The target was a bacterial MmeI-like N-terminal domain-containing protein.

Target sequence: MNAVEIESAISELALLPFDTAEFPFAFLAAFGSKDTALKRLRAGNNNASDVAGGVLLRNNIHIAVCEAGTVGETLQALRASPASTKAKAKFILATDGQTLEAEELISGETIACDYLDLPNHFGFLLPLAGISTIKEIKDTAVRRHATTCLRPGCWLDV

Starting minibinder: PSYYEDNASEEDWQELIELLEFLKEEYRDSEEMRDFFDRLLRMARERRQFDAILRVTEKITAAYEARQAAAAQ

This is the structural model for those sequences.
């Protein structure tokens, strides 16, 4: 996946109704996780998370969906989590579907935003997809204008 | 900062907003759909994520129509 595809996928995710159960897997899919890895995580087979509502992808991210208003506490739990360290997570992320906080563990850099603003911060998370060069980002930042008809008659198929 | 550069013109954005307002009215009997189109309209007014708004609109209308078809069986 390139950066344009990732930004598009995360933008779609943020615009859809928040699904507490599916958010971690949709997030991982947006950053290029393969279907087979996601199926194993959903089944619980490879999920070594030690945090409530947590999904842990090795060498990648520890995500937790939490109760309303507990995002900051949940991020602290993810940061302190022995599972985060053991799995060599590069990022931690907590959300209650209204706000979101994330941290890159090596640098200590953090973001905090409204959930709907997640696409504004997708660049912070690009290392999850192995994208690290600014040139790769600029080369793939080509937008496409939709070829979809915008007229109402094209959308309503009665 | 956003790495997505939207090349949609102001005319395209106005057409998208009109489409979303039309769809909100067409689906007005569903509170879920009204709320959803209100979310999309907020993002369209910010002139962000043109293609994502289109794709999401396609997904949520298709899913709603599929639920209505199943309920009618």
């Amino acid at each position: 996946m390139n950066a344009v595809e990732i930004e598009s996928a995360i933008s779609e995710l943020a615009l859809l109704p928040f699904d507490t159960a599916e958010f971690p897997f949709a997030f991982l899919a947006a950053f290029g996780s393969k279907d087979t890895a996601l199926k194993r995580l959903r089944a619980g087979n490879n999920n070594a998370s030690d945090v409530a509502g947590g999904v842990l992808l090795r060498n990648n991210i520890h995500i937790a969906v939490c109760e309303a208003g507990t995002v900051g506490e949940t991020l602290q739990a993810l940061r302190a989590s022995p599972a985060s360290t053991k799995a060599k997570a590069k990022f931690i992320l907590a959300t209650d579907g209204q706000t979101l906080e994330a941290e890159e563990l090596i640098s200590g850099e953090t973001i905090a935003c409204d959930y709907l603003d997640l696409p504004n911060h997708f660049g912070f998370l690009l290392p999850l997809a192995g994208i690290s060069t600014i040139k790769e980002i600029k080369d793939t930042a080509v937008r496409r204008h939709a070829t979809t008809c915008l007229r109402p008659g094209c959308w309503l198929d009665v | 900062p956003s790495y997505y550069e939207d090349n949609a013109s102001e005319e395209d954005w106005q057409e998208l907003i009109e489409l979303l307002e039309f769809l909100k009215e067409e689906y007005r009997d569903s509170e879920e759909m009204r709320d959803f189109f209100d979310r999309l309209l907020r993002m369209a007014r910010e002139r962000r994520q043109f293609d994502a708004i289109l794709r999401v609109t396609e997904k949520i209308t298709a899913a709603y129509e599929a639920r209505q078809a199943a309920a009618a069986q």

All structures and binding changes here were computed, not measured.

The first candidate combined L19E, Q49Y and D51S. The binder's Leu19 had rested against target Leu150 and Trp155, its Gln49 had hydrogen-bonded to target Ser11, and its Asp51 had touched target Arg144. Predicted affinity was lower, and no reliable binding arrangement emerged. Putting a charge against a greasy patch was a plausible cause, though the swaps could not be separated.

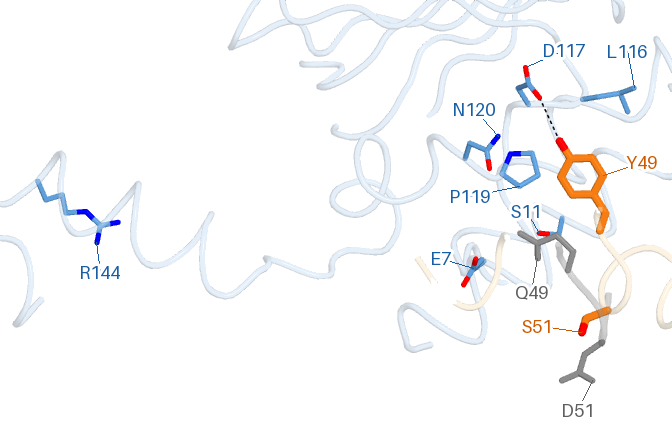
Q49Y and D51S near target Ser11 and Arg144, with old side chains gray, new ones orange and target residues blue. Here and below, any dashes link polar atoms that lie close in one sampled model; the discussion ignores those that don't recur across predictions.

Next came L40I, at a second-helix residue that leaned on target Leu15. Predicted binding was essentially unchanged, so the starting design remained the incumbent. Isoleucine kept the contact, suggesting that either branched hydrocarbon fit, although binder Phe36 lost touch with target Pro17.

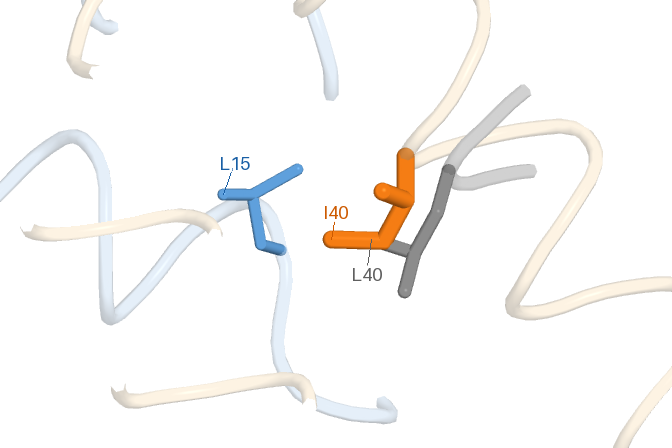
L40I beside target Leu15.

E5F, D12Q and F36K arrived together. The binder's Glu5 and Asp12 had only grazed target Arg143 and Leu150, respectively, while its Phe36 had lain against target Leu16 and Pro17. The result was a predicted loss. The binder could not be placed with confidence, perhaps partly because lysine made a poor partner for those nonpolar residues.

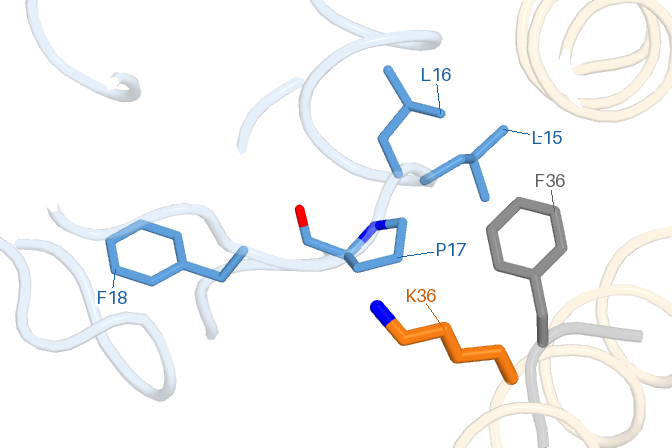
F36K overlaid on the incumbent's pose, near target Leu16 and Pro17.

Another candidate carried D12L, A52L and I53W. Binder Ala52 had sat against target Ser11, while binder Asp12 and Ile53 had brushed target Leu150 and Leu15. It was a poorer predicted binder, with no settled placement. Two larger side chains on the third helix may have crowded the interface.

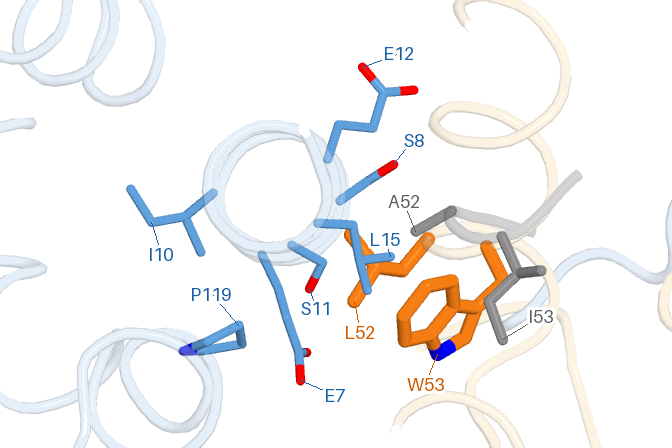
A52L and I53W overlaid on the incumbent's pose, near target Ser11 and Leu15.

I60Q changed a third-helix isoleucine that had scarcely reached target Leu16. It brought a large predicted gain and became the incumbent. Gln60 settled against target Pro17, and binder Phe50 picked up target His145, while binder Arg48 lost its hydrogen bond to target Asn120 and binder Gln49 eased away from target Ser11. Glutamine may have suited this spot by laying its carbons against proline while offering its amide to water.

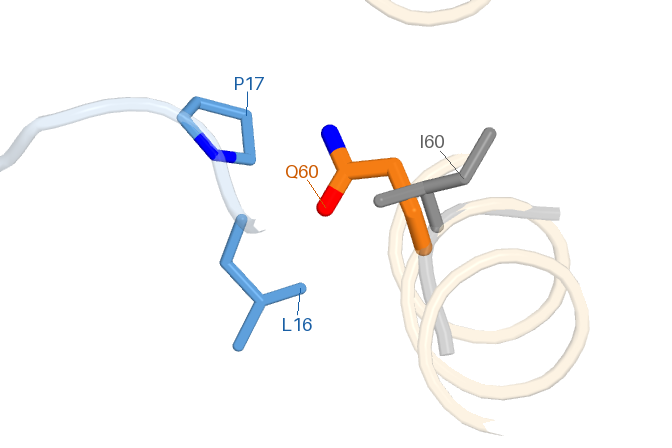
I60Q beside target Leu16 and Pro17.

On that background, Q49H replaced the loop glutamine that still hydrogen-bonded to target Ser11. Predicted affinity fell. Histidine kept the bond, but binder Phe50 lost target His145, and binder Arg48 traded a salt bridge with target Asp117 for a hydrogen bond to Asn120. Those indirect changes may have been the cost.

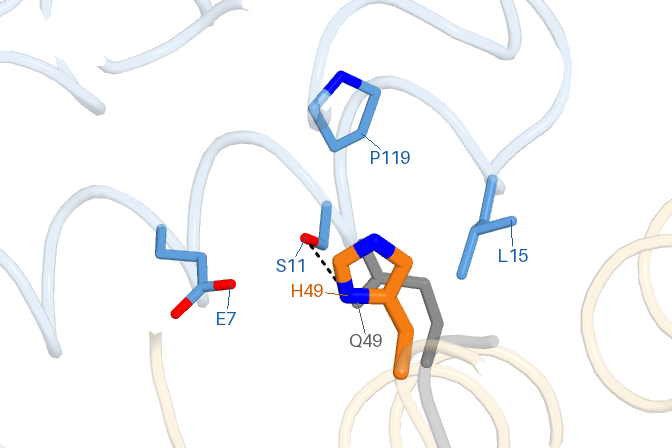
Q49H near target Ser11, Leu15 and Pro119.

D12E, W13S and F22Y all lay in the first helix. Its Asp12 had hydrogen-bonded to target His145, its Trp13 had no steady partner, and its Phe22 had covered target Pro152 and Leu156. A large predicted loss followed, leaving the complex uncertain. Removing tryptophan might have weakened the binder's fold, or tyrosine's hydroxyl might have suited the nonpolar patch poorly.

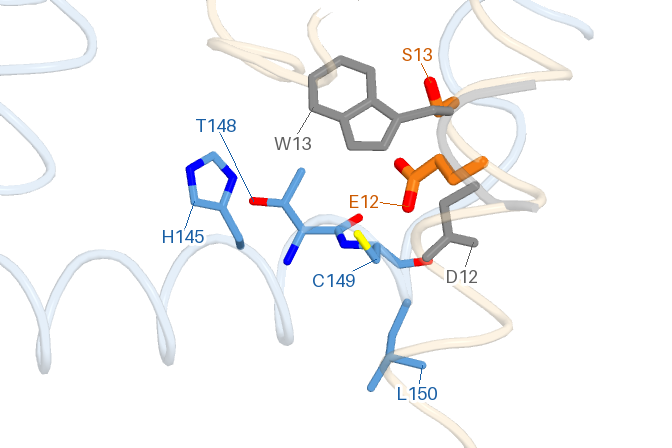
D12E and W13S near target His145 and Leu150.

Q60F exchanged the glutamine resting on target Pro17 for an aromatic ring. This candidate was a far poorer predicted binder and found no convincing fit. With isoleucine also well behind glutamine, the position seemed to disfavor bulky hydrophobic groups.

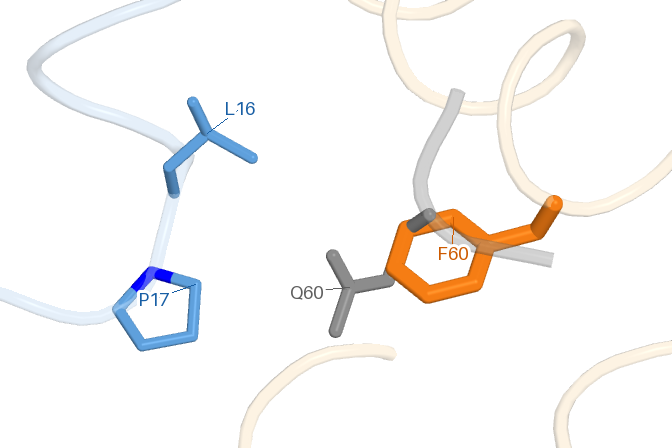
Q60F beside target Leu16 and Pro17.

The swap E15F altered a first-helix glutamate that lay against target Leu150. Predicted affinity was much lower. Phenylalanine met target Trp155 instead, and binder Leu19, Phe22 and Phe50 lost their respective contacts with target Leu150, Pro152 and His145. The ring apparently found a partner at the expense of the surrounding packing.

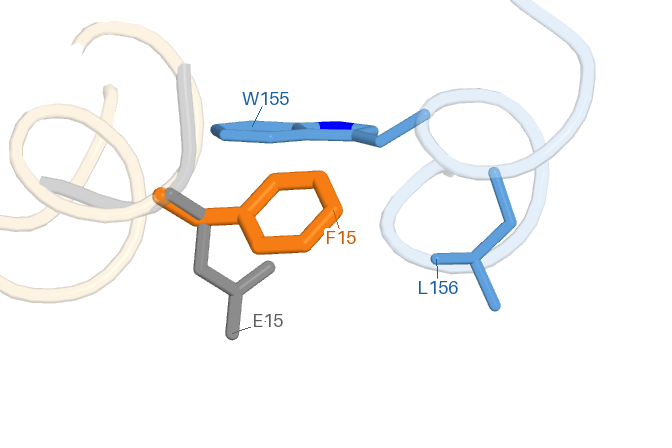
E15F near target Trp155 and Leu156, with the incumbent overlaid on the new pose.

Q49F returned to the binder's hydrogen-bond partner for target Ser11. The predicted loss was large, and no dependable complex formed. Phenylalanine's side chain could not make that bond, but histidine had kept it and also fallen behind, so ring shape was the likelier common problem.

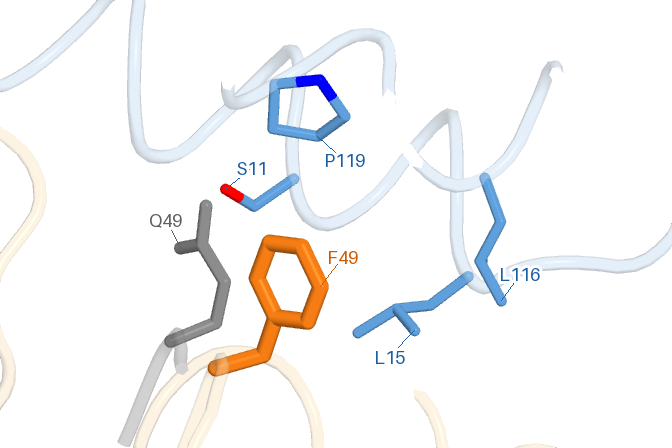
Q49F near target Ser11, Leu15 and Pro119.

The next candidate bundled N7E, F36V and R39I. Binder Asn7 had skimmed target His145, binder Phe36 had touched target Pro17, and binder Arg39 had hydrogen-bonded to the backbone of target Leu15. Predicted binding dropped sharply, with the binder's position unresolved. Shrinking the ring and removing a hydrogen-bond donor may together have loosened the second helix's hold.

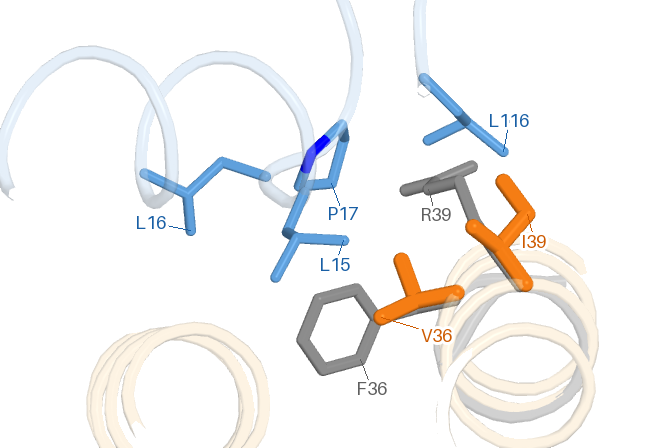
R39I and F36V overlaid on the incumbent's pose, near target Leu15, Pro17 and Leu116.

R48T replaced a loop arginine that formed a salt bridge with target Asp117. This alone produced a large predicted loss. Threonine made no lasting target contact, probably being too short, and offered no positive charge to the aspartate.

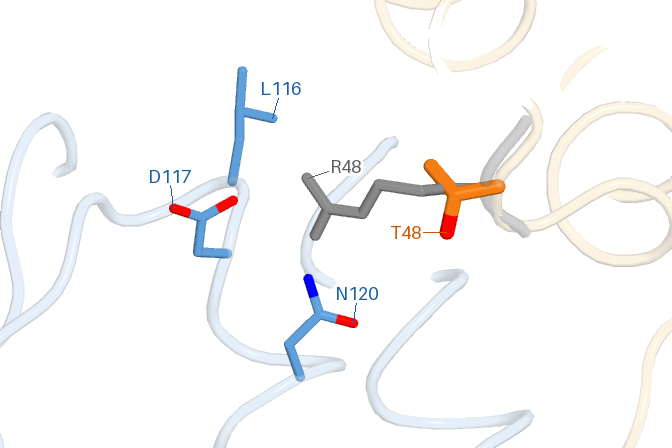
R48T near target Asp117 and Asn120.

Y3L, N7G and Q60A were tried as a set. The binder's Tyr3 had nestled against target Phe122, Gly123 and Ile137, its Asn7 had grazed target His145, and its Gln60 had met target Pro17. Predicted affinity came out far lower, without a trustworthy pose. The smaller side chains may have given up useful surface, and glycine may have slackened the loop.

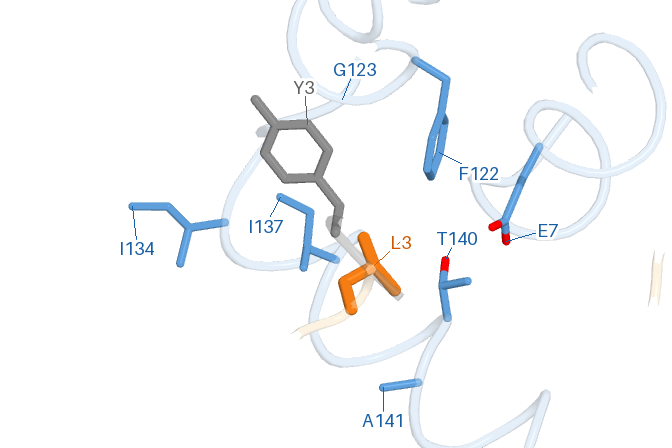
Y3L near target Phe122, Gly123 and Ile137.

Y3H changed only the tyrosine touching target Phe122, Gly123 and Ile137. It made a poorer predicted binder. Histidine lay against target Asn120 and the pose shifted, separating binder Glu15 and Leu19 from target Leu150, and binder Phe22 from target Pro152. The larger aromatic ring may have helped orient the whole binder.

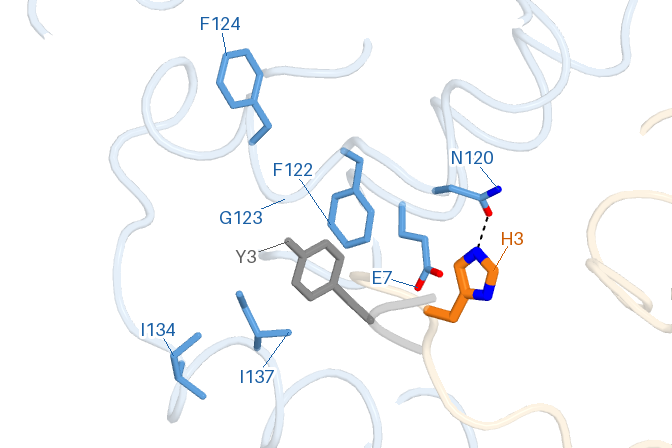
Y3H near target Asn120, Phe122 and Ile137.

With Q49L, leucine took the place of the glutamine bonded to target Ser11. Predicted affinity held about level, and the incumbent stayed. Leucine tucked against target Leu15 and Pro119. Binder Ser2 gained a hydrogen bond to target Glu7 and binder Asp12 a salt bridge with target Arg144, while binder Phe50 lost target His145. The new contacts seemingly offset the lost ones, at a position that accepted leucine more readily than rings.

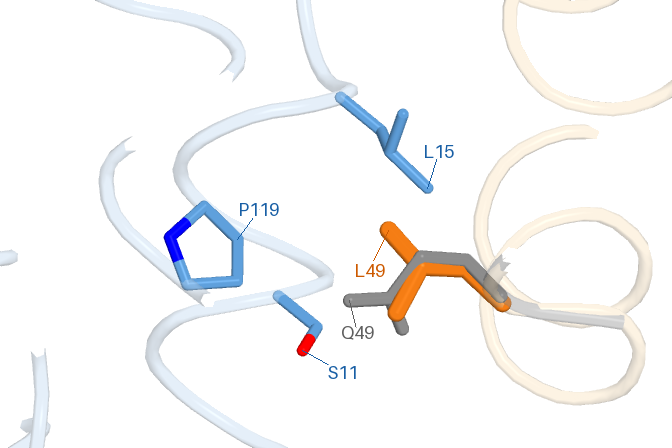
Q49L beside target Ser11, Leu15 and Pro119.

D12E, L19D and D51N followed. Binder Asp12 had bonded to target His145, binder Leu19 had pressed against target Leu150 and Trp155, and binder Asp51 had lightly touched target Arg144 through Ala146. The candidate suffered a large predicted loss. It adopted a different pose, in which its Glu12 just reached target Ile134 and its Asp19 and Asn51 had no stable partners. An acid at position 19 was again suspect, although both such candidates also removed Asp51.

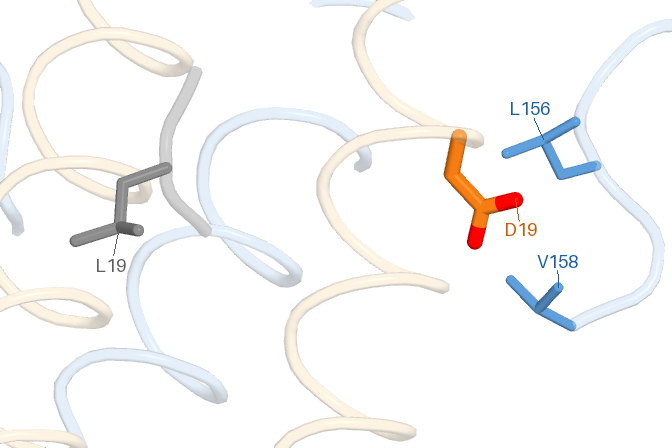
L19D near target Leu156 and Val158, with the incumbent overlaid on the new pose.

Another combination joined D12E with E26K and M43K. The binder's Asp12 had bonded to target His145, its Glu26 had touched target Leu156, and its Met43 had rested on target Leu15 and Leu116. Predicted affinity was higher, and all three swaps entered the incumbent.

Binder Glu12 kept the hydrogen bond, and binder Lys26 made one to the backbone of target Trp155. Lys43 preserved methionine's packing and added a salt bridge to target Asp117. That aspartate also paired with binder Arg42 in place of Arg48, though it now sat near the like charge of binder Glu46. Lysine's greasy stem and charged tip plausibly suited this mixed surface, but no swap was tested alone.

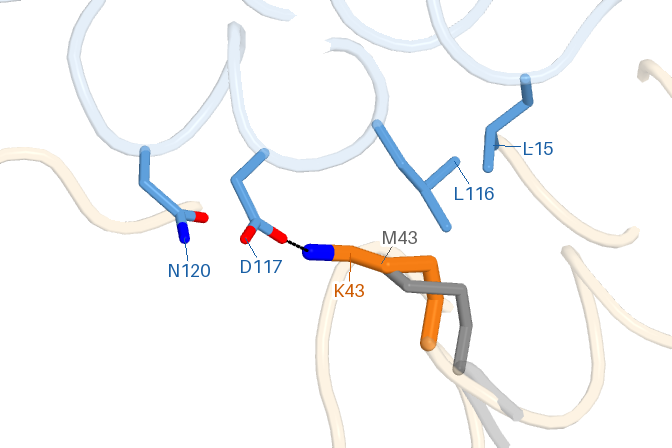
M43K near target Leu15, Leu116 and Asp117.

S9T, F50Y and D51N were then made on that design. Binder Ser9 had no consistent contact, binder Phe50 had lain against target His145 and Leu150, and binder Asp51 had hydrogen-bonded to the backbone of target Arg144 and His145. This was a much poorer predicted binder, with no clear docking position. The added hydroxyl may have crowded the target loop, or asparagine may have accepted its backbone hydrogen bonds less well.

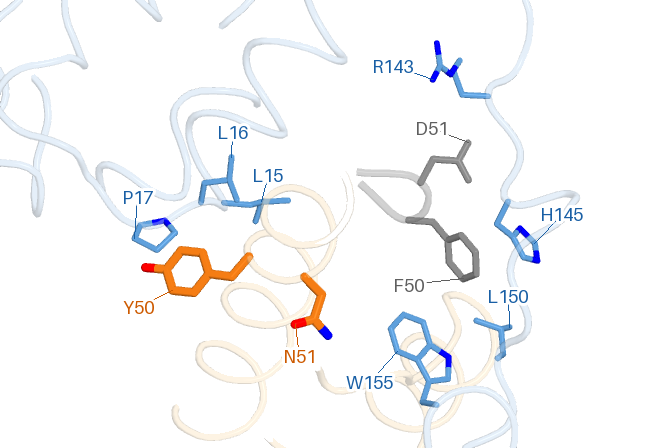
F50Y and D51N overlaid on the incumbent's pose, near target His145 and Leu150.

The best design overall carried D12E, E26K, M43K and I60Q. It had a confidently modelled interface and far higher predicted affinity than the start.

Final sequence: PSYYEDNASEEEWQELIELLEFLKEKYRDSEEMRDFFDRLLRKARERRQFDAILRVTEKQTAAYEARQAAAAQ

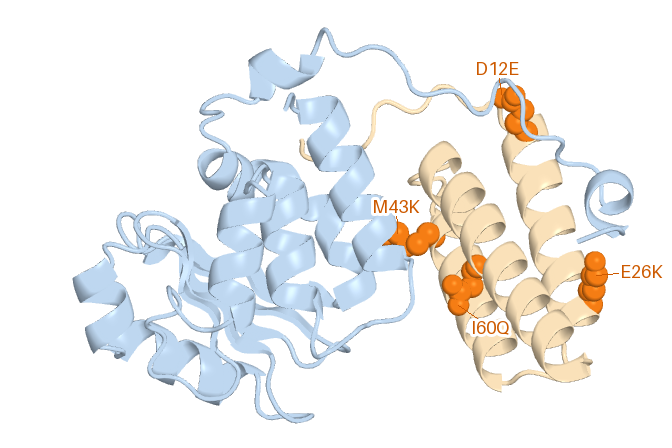
The final complex, with the target pale blue, the binder pale orange and the changed side chains as orange spheres.

Taken together, the predictions favored nonpolar cover for the target's Leu150, Pro152, Trp155 and Leu156, supplied by binder Leu19, Phe22, Phe50 and their neighbors. Around target Leu15, Leu116 and Asp117, they favored a branched hydrocarbon at binder position 40 and long, positive side chains such as Arg42, Lys43 and Arg48. Binder Glu12 and Asp51 provided hydrogen bonds to the target's His145 loop. The clearest single predicted gain came from glutamine at binder position 60, beside target Pro17, while position 49 took glutamine or leucine about equally well.

The predictions disfavored aromatic rings at binder positions 15, 49 and 60, and smaller replacements for its Tyr3 or Arg48. Less certainly, because those swaps came in groups, they also argued against an acid at binder position 19, extra bulk at 52 and 53, and giving up Phe36 or Asp51.